# Shaping a minibinder against a CENP-V/GFA domain protein

The target is a CENP-V/GFA domain-containing protein from Mesorhizobium.

Target sequence: MTVHSGGCHCGNIRLSFSTALDPAALEIRACQCSFCIRHGSRAAADPNGRLVVSVADRERLQVYRFGLRTADYLVCRDCGVYVAAIAGEGSDATAVVIVNALDDRERFSREPIAVRFDAETREQRLARRRRNWMPVEIQGI

Starting binder sequence: NKYEKFLEEAEERAREVKEEAGGDEDAFRRYLSNQENRDELGDALIEIMEKYGVDAADLSKVIEIAKEKGMSEVFLDLLKYLRDDEQ

Backbone model:
């Protein structure tokens, strides 16, 4: 297990991504929806890994929702950096990490796969996340 | 068809909210820039989608029909906002 640190630009939101996978081998997805494309975001998850999100000041965390509002998009209210998406609740919550926000982002070197999910039903979307996203814990909220 | 029925009811609901927000497109756009307001109307539109059996997968077709009918740009933007696929 290697721990990859990261967060938003101002430090309000910190990330700890734990994975046994080589960063150079980890699949990276570039979602093409209008939110993600504006960020140029690259998302990754290891279903056997773990993400910890630590928030210093919860009042400066923006939890953004759009579409069918089945996921929470975590953006720093002060510096505007998008760091993670989270679906589900409690111990069943799962996430992707935005590789752009990791300190060693250059090690995650696979060519991003452009992905579109506009053909999924709501149920297909939820099932895909249960298979592909990773366990997440949020601290400081 | 179900898409036209959805659009008729969805546009009527959006028009009612627009009138409450001030009646012009700028007032409506400003109203929808607030997430709580946008979520409330979004929930209402999702309910109407369920009523007529319109799924997220259908929204591209719905948007094309709405464009052909000359529906307002703010309403079209709202439909595109709902269509945005979550990763």

Every structure and every effect on binding described here is computed rather than measured.

## Step 1. Leu82, Asp85 and Glu86

The starting binder, our first template, receives isoleucine in place of Leu82, asparagine in place of Asp85 and glutamine in place of Glu86. Leu82 grazes target Gly67 and Leu68, and Asp85 hydrogen-bonds to the backbone of target Phe117 and Asp118. Glu86 bonds to the target backbone from Leu68 to Ala71 and forms a salt bridge with Arg129.

Introducing these swaps into the binder lowers its predicted affinity, so we discard them. The variant has no reliable docked position. Neutralizing the acids may weaken their hold on backbone NH groups, but no single swap can be blamed.

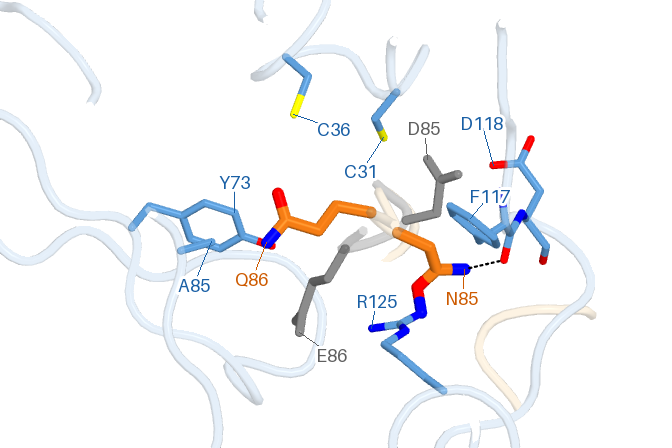
Glutamine in place of binder Glu86 and asparagine in place of Asp85, with old side chains gray, new ones orange, and target residues, including Tyr73, Phe117, Asp118 and Arg125, blue. Here and below, any dashes link polar atoms that lie close in one sampled model; only those that persist from model to model count as bonds in the text.

## Step 2. Ile63

We put tyrosine in place of Ile63, a residue of binder helix 4 with no lasting target contact. It is through this swap that the binder is modified, and its predicted affinity holds steady.

The tyrosine also stays clear of the target, which probably explains the tolerance. Elsewhere, binder Glu86 gains a salt bridge to target Arg125 and stops resting against Thr70. The template keeps isoleucine.

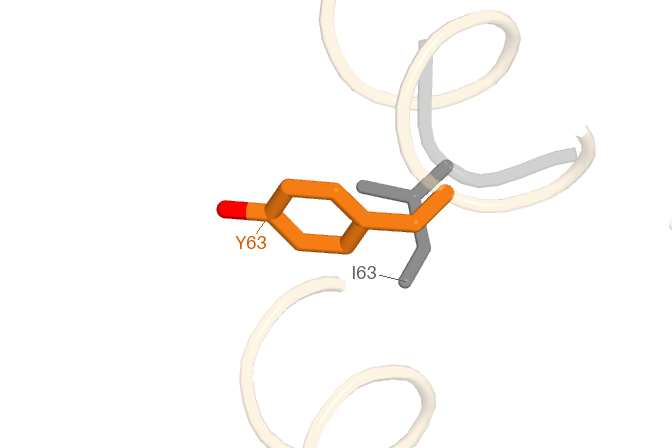
Tyrosine in place of binder Ile63, with no target residue near enough to draw.

## Step 3. Asp84

Consider isoleucine in place of Asp84, which sits in binder helix 5, hydrogen-bonding to target Ser34 and leaning against Phe66. Binding is evaluated for this swap, which is predicted to hurt it.

No dependable arrangement of the complex emerges. Isoleucine's side chain cannot hydrogen-bond, and its branched shape may fit poorly beside the serine. Aspartate stays.

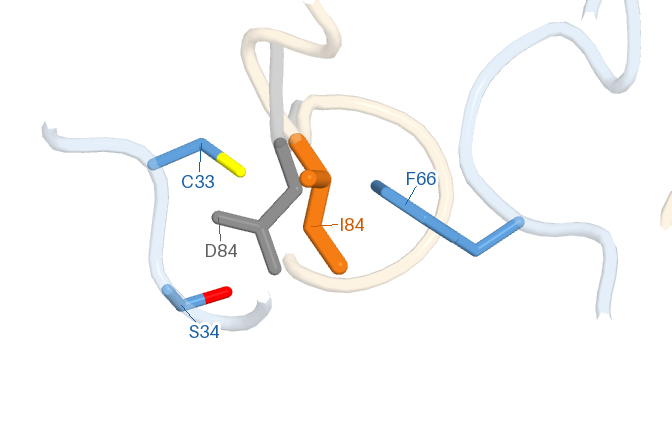
Isoleucine in place of binder Asp84, beside target Cys33, Ser34 and Phe66.

## Step 4. Asp85

In the binder's C-terminal tail, we try glutamate in place of Asp85. The aspartate bonds to the backbone of target Phe117 and Asp118, close to the latter's negative charge. Here's what the swap does to this binder: it leaves predicted affinity about unchanged.

Glutamate lies against target Cys33, Phe117 and Asp118, with neither the backbone bonds nor the close approach of like charges. Loss and relief may cancel. The template keeps Asp85.

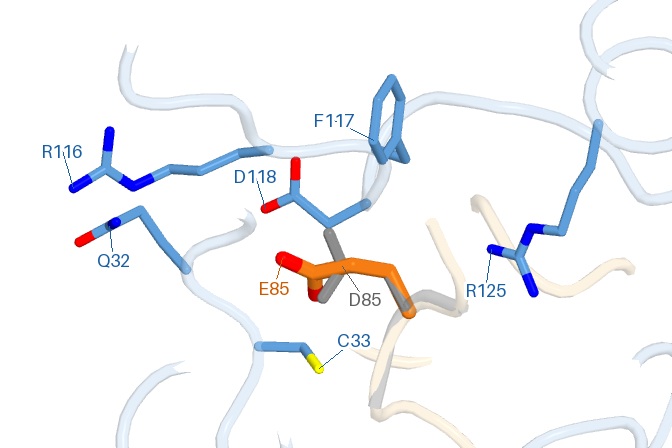
Glutamate in place of binder Asp85, with target residues including Cys33, Phe117 and Asp118.

## Step 5. Glu50

Binder helix 3 receives aspartate in place of Glu50, which has no persistent partner on the target. Introducing this swap raises the binder's predicted affinity, and the variant becomes the template.

Asp50 forms a salt bridge with target Arg122, and binder Asp55 now does too. Binder Asp85 also escapes the nearby charge of target Asp118, while binder Gln87 loses a bond to target Tyr73. The swap conserves charge, so geometry is the likely reason: a shorter, less flexible side chain may present its carboxylate better to the arginine.

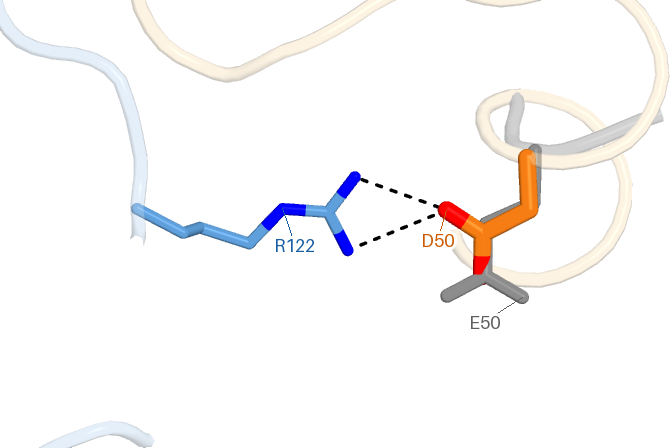
Aspartate in place of binder Glu50, beside target Arg122.

## Step 6. Gln87

At the binder's tip, we put arginine in place of Gln87, which touches target Phe117 and bonds through its backbone to Arg128. With the binder so modified, its predicted affinity falls, and the template keeps glutamine.

The variant cannot be placed on the target with confidence. Repulsion is a plausible cause, since the swap brings a positive charge toward an arginine-rich surface.

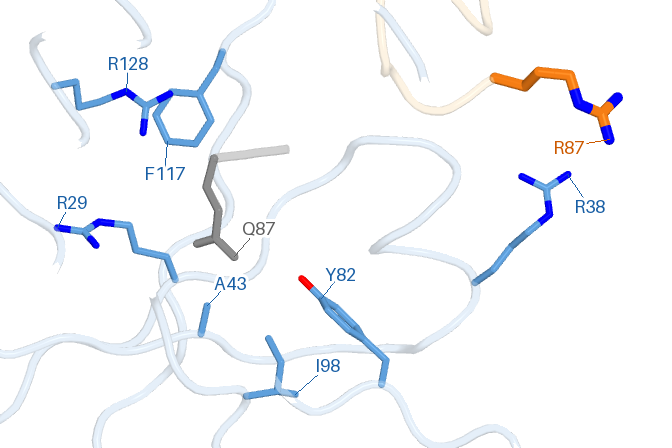
Arginine in place of binder Gln87, overlaid on the template's pose, with target residues including Arg29, Arg38, Phe117 and Arg128.

## Step 7. Gln35, Asp50 and Glu64

The binder takes proline in place of Gln35, glutamate in place of Asp50 and aspartate in place of Glu64. In helix 3, Gln35 hydrogen-bonds to target Gln62 and Asp50 pairs with target Arg122. Glu64, in helix 4, has no regular partner.

Binding is evaluated for the combination, which is predicted neither to help nor to hurt, so the template stands. Pro35 and Asp64 make no lasting contact, and Glu50 only brushes Arg122. Binder Tyr81 loses backbone bonds, while Asp85 gains contacts with target Phe66, Gly67 and Arg69. Those gains may mask the cost of undoing step 5, since a neutral total can hide opposing effects.

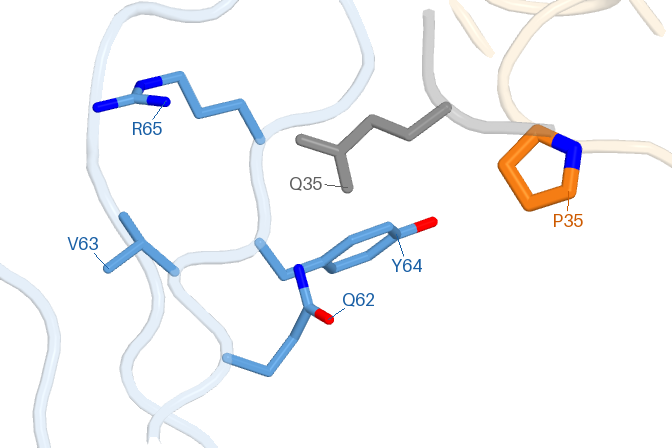
Proline in place of binder Gln35, near target Gln62, Val63, Tyr64 and Arg65.

## Step 8. Leu45

Take phenylalanine in place of Leu45, a residue of binder helix 3 that does not consistently touch the target. Here's what the swap does to this binder: it raises predicted affinity greatly. Phe45 joins the template.

The ring makes no lasting target contact either. Binder Asp85 gains contacts with target Phe66, Gly67 and Arg69, while its neighbors Asp84, Glu86 and Gln87 give some up. Step 7 shows the same Asp85 gains without a net benefit, so the contacts do not explain this result. Perhaps the larger side chain improves packing within the binder.

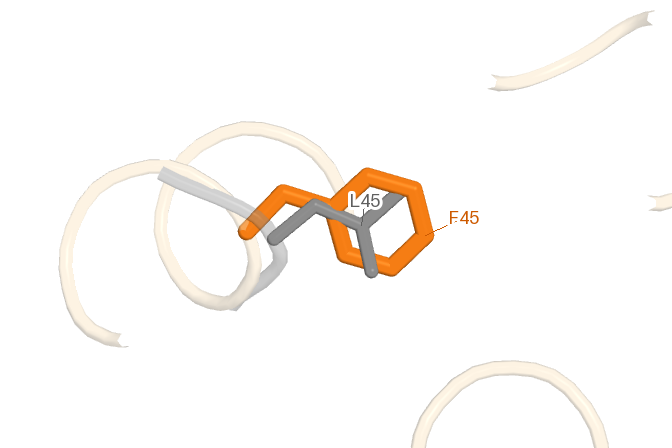
Phenylalanine in place of binder Leu45, with no target residue close enough to show.

## Step 9. Glu25, Asn34 and Gly42

The binder receives aspartate in place of Glu25, arginine in place of Asn34 and valine in place of Gly42. Glu25 in helix 2 and Asn34 in a loop have no stable target contacts, while Gly42 in helix 3 just reaches target Arg69.

Introducing these swaps raises predicted affinity, and all three enter the template. Val42 rests against Arg69, whereas Asp25 and Arg34 remain unengaged. Binder Asp84 regains its bond to the backbone of target Ser34, and binder Asp85 engages target Leu68. Valine plausibly supplies a nonpolar surface for the arginine's hydrocarbon stem, but this step cannot isolate its contribution.

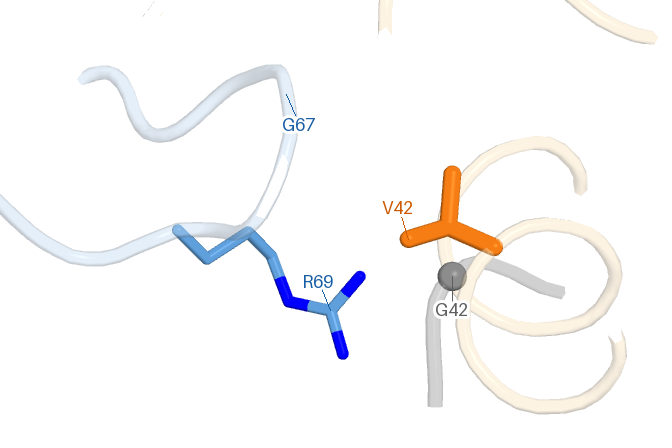
Valine in place of binder Gly42, beside target Gly67 and Arg69.

## Step 10. Asp50, Asp84 and Gln87

We give the binder glutamate in place of Asp50, asparagine in place of Asp84 and leucine in place of Gln87. Asp50 pairs with target Arg122, and Asp84 nestles among target Cys33, Ser34 and Phe66. Gln87 touches target Cys31 and Trp133 and hydrogen-bonds to target Tyr82 and Arg128.

It is through these swaps that the binder is modified, and its predicted affinity falls. None is kept. Glu50 loses the salt bridge, and Asn84 shifts to target Leu68 and Arg125. Leu87 adds contacts with target Ala43 and Val96 but forfeits the Tyr82 bond. The added nonpolar contact apparently fails to repay the polar losses.

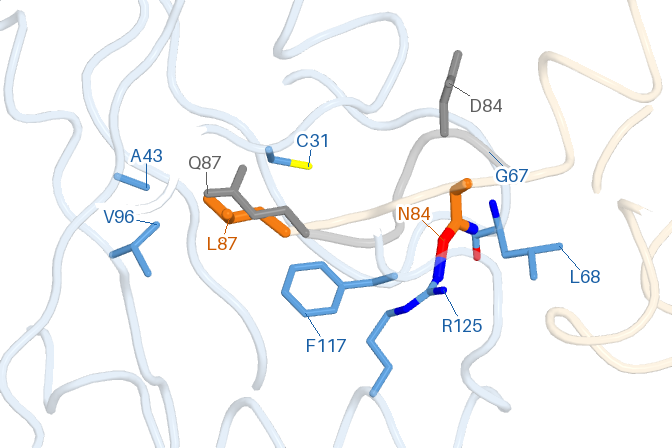
Leucine in place of binder Gln87 and asparagine in place of Asp84, with target residues including Cys31, Ala43, Leu68, Val96 and Arg125.

## Step 11. Asp84

Now we isolate asparagine in place of Asp84, the binder residue against target Cys33, Ser34 and Phe66. Binding is evaluated for this swap, which hurts it in the prediction. The template is unchanged.

Asn84 hydrogen-bonds to Ser34 but leaves Cys33 and Phe66, and binder Asp85 loses bonds to the backbone of target Arg69 and Thr70. Asparagine is nearly the size of aspartate, which suggests that the carboxylate itself helps seat the tail.

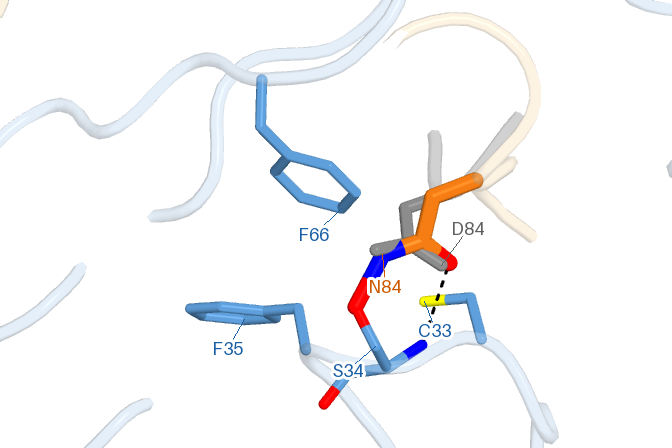
Asparagine in place of binder Asp84, near target Cys33, Ser34, Phe35 and Phe66.

## Step 12. Gln35, Asp50 and Asp84

The binder takes serine in place of Gln35, glycine in place of Asp50 and glutamine in place of Asp84. Gln35 skims target Gln62 and Arg65, while the aspartates hold target Arg122 and the Ser34 patch, respectively.

Here's what the combination does to this binder: it lowers predicted affinity sharply, and we set it aside. Gln84 still reaches Ser34 and Phe66, but Ser35 and Gly50 find no partners. Binder Asp39 and Asp55 also lose their salt bridges to target Arg69 and Arg122. Glycine may loosen helix 3 as well as removing a charge, though the swaps' effects cannot be separated.

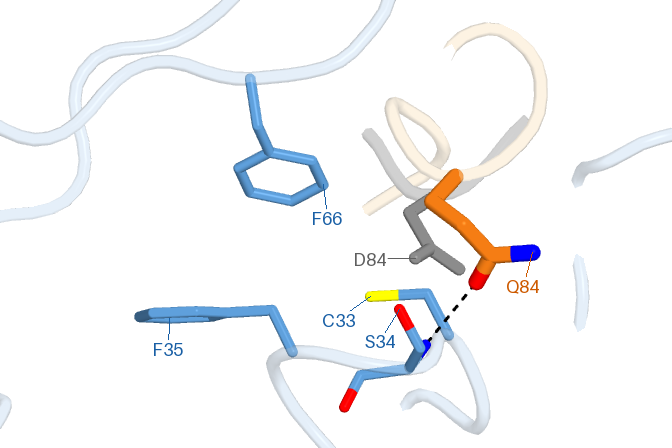
Glutamine in place of binder Asp84, near target Cys33, Ser34, Phe35 and Phe66.

## Step 13. Asp55

We put asparagine in place of Asp55. This binder loop residue lies against target Thr121 and holds Arg122 by a salt bridge and a bond to its backbone. Introducing the swap lowers predicted affinity, so aspartate stays.

Asn55 merely grazes Thr121, and binder Asp50 loses its own bridge to Arg122. The acids seem to hold that arginine cooperatively. New links from binder Asp85 to target Tyr73 and Arg129 apparently do not compensate.

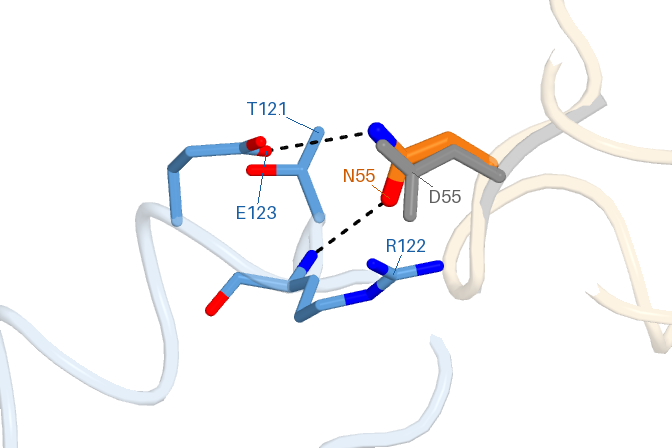
Asparagine in place of binder Asp55, beside target Thr121, Arg122 and Glu123.

## Step 14. Asp55

Next comes tryptophan in place of Asp55, the same binder partner of target Thr121 and Arg122. It is through this swap that the binder is modified, and its predicted affinity falls steeply. We keep the template.

The modelled complex is too uncertain for us to read its contacts. Like asparagine, tryptophan removes the charge, and its bulk may also crowd the target.

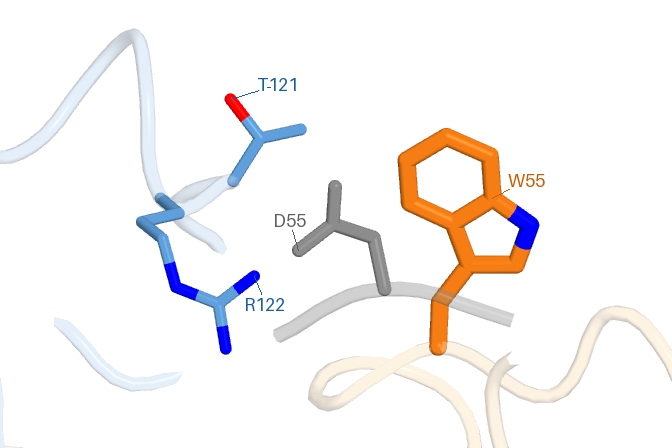
Tryptophan in place of binder Asp55, with target Thr121 and Arg122.

## Step 15. Lys5

Binder helix 1 receives glutamate in place of Lys5, which lies away from the interface. Binding is evaluated for this charge reversal, which is expected neither to help nor to hurt.

Glu5 is probably too distant for the target's arginines to reward its charge. Binder Asp85 exchanges its contacts with target Leu68 for a bond to Tyr73. The template retains lysine.

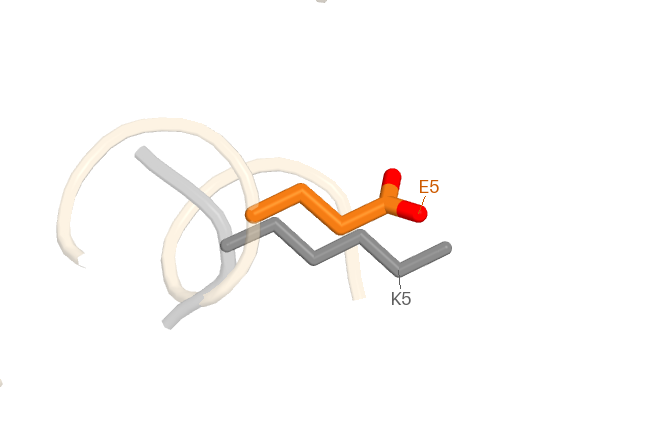
Glutamate in place of binder Lys5, with no target residue near enough to appear.

## Step 16. Ile46, Ala56 and Asp84

We give the binder lysine in place of Ile46, asparagine in place of Ala56 and lysine in place of Asp84. Ile46 in helix 3 meets target Leu68, Ala56 in helix 4 meets target Thr121, and Asp84 sits at the target's Ser34 patch.

Here's what these swaps do to this binder: they lower predicted affinity greatly, and none is carried forward. Lys46 bonds to the Leu68 backbone but approaches the like charge of target Arg69. Asn56 moves to Leu68, and Lys84 retains only target Phe66. Binder Asp55 loses its salt bridge, and binder Ala57 its backbone bond to target Glu120. Repulsion and disturbed packing may both contribute.

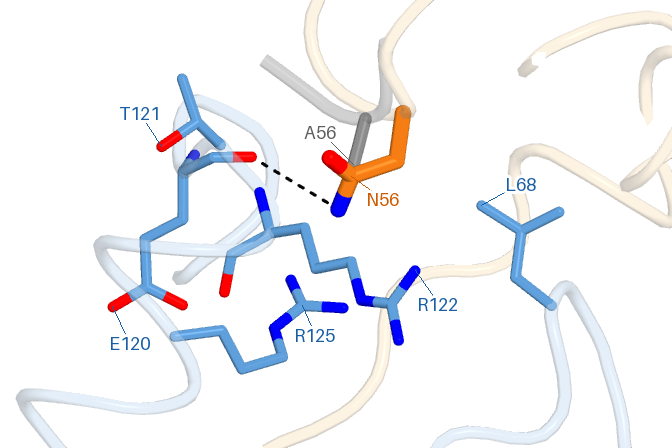
Asparagine in place of binder Ala56, with target Leu68, Glu120, Thr121, Arg122 and Arg125.

## Step 17. Leu82

In binder helix 5, we try tyrosine in place of Leu82, which rests against target Leu68. Introducing the swap lowers predicted affinity, so leucine stays.

The tyrosine touches both Gly67 and Leu68 of the target, but binder Asp39 stops leaning on target Arg69, and binder Ala57 leaves target Ala119. The larger ring may gain local contact at the expense of fit elsewhere.

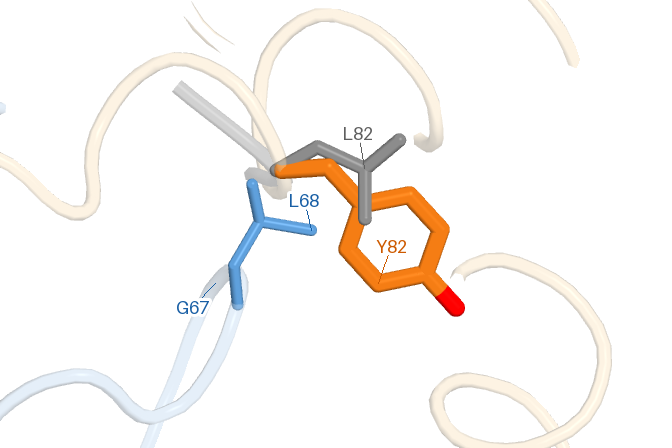
Tyrosine in place of binder Leu82, beside target Gly67 and Leu68.

## What this target wants from a binder

The best design is the template from step 9, predicted to bind far better than the start, with a confidently modelled interface. Its new residues are Asp25, Arg34, Val42, Phe45 and Asp50.

Final binder sequence: NKYEKFLEEAEERAREVKEEAGGDDDAFRRYLSRQENRDELVDAFIEIMDKYGVDAADLSKVIEIAKEKGMSEVFLDLLKYLRDDEQ

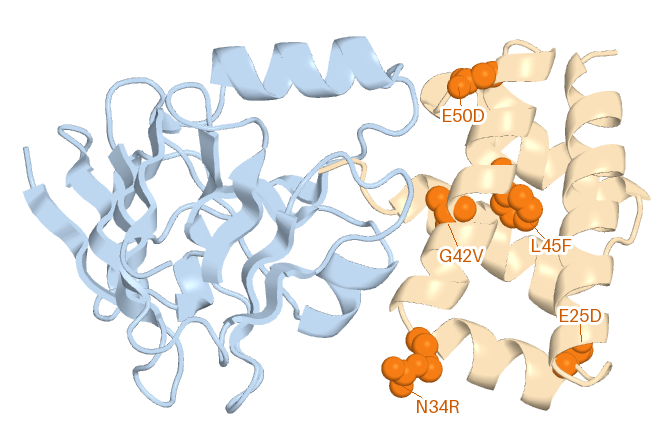
The whole final complex, with the target pale blue, the binder pale orange and side chains that differ from the start as orange spheres.

The predictions favor acids placed directly opposite the target's arginines: binder Asp39 and Asp43 at Arg69, and binder Asp50 and Asp55 at Arg122. They also favor an acidic C-terminal stretch. There, binder Asp84 sits at target Ser34, Asp85 holds target Arg125 and the backbone from Leu68 to Thr70, and Glu86 holds the backbone of target Phe117 and Asp118. Asp85 and Glu86 have roughly traded partners since the start, so their exact pairings deserve caution. Binder Gln87 ends the tail with a hydrogen bond to target Tyr82.

Around the target loop from Phe66 to Arg69, the favored design uses largely nonpolar side chains: Val42, Ile46, Met49, Tyr81 and Leu82. Its small Ala56 and Ala57 fit against target Thr121. Phenylalanine is strongly favored at binder position 45, despite making no lasting target contact.

The predictions argue against replacing binder Asp55 or Asp84 with uncharged residues, putting arginine at the tip, or enlarging Leu82 to tyrosine. Lysine at binder positions 46 and 84 and glycine at position 50 are also suspect, although each appears only alongside other swaps.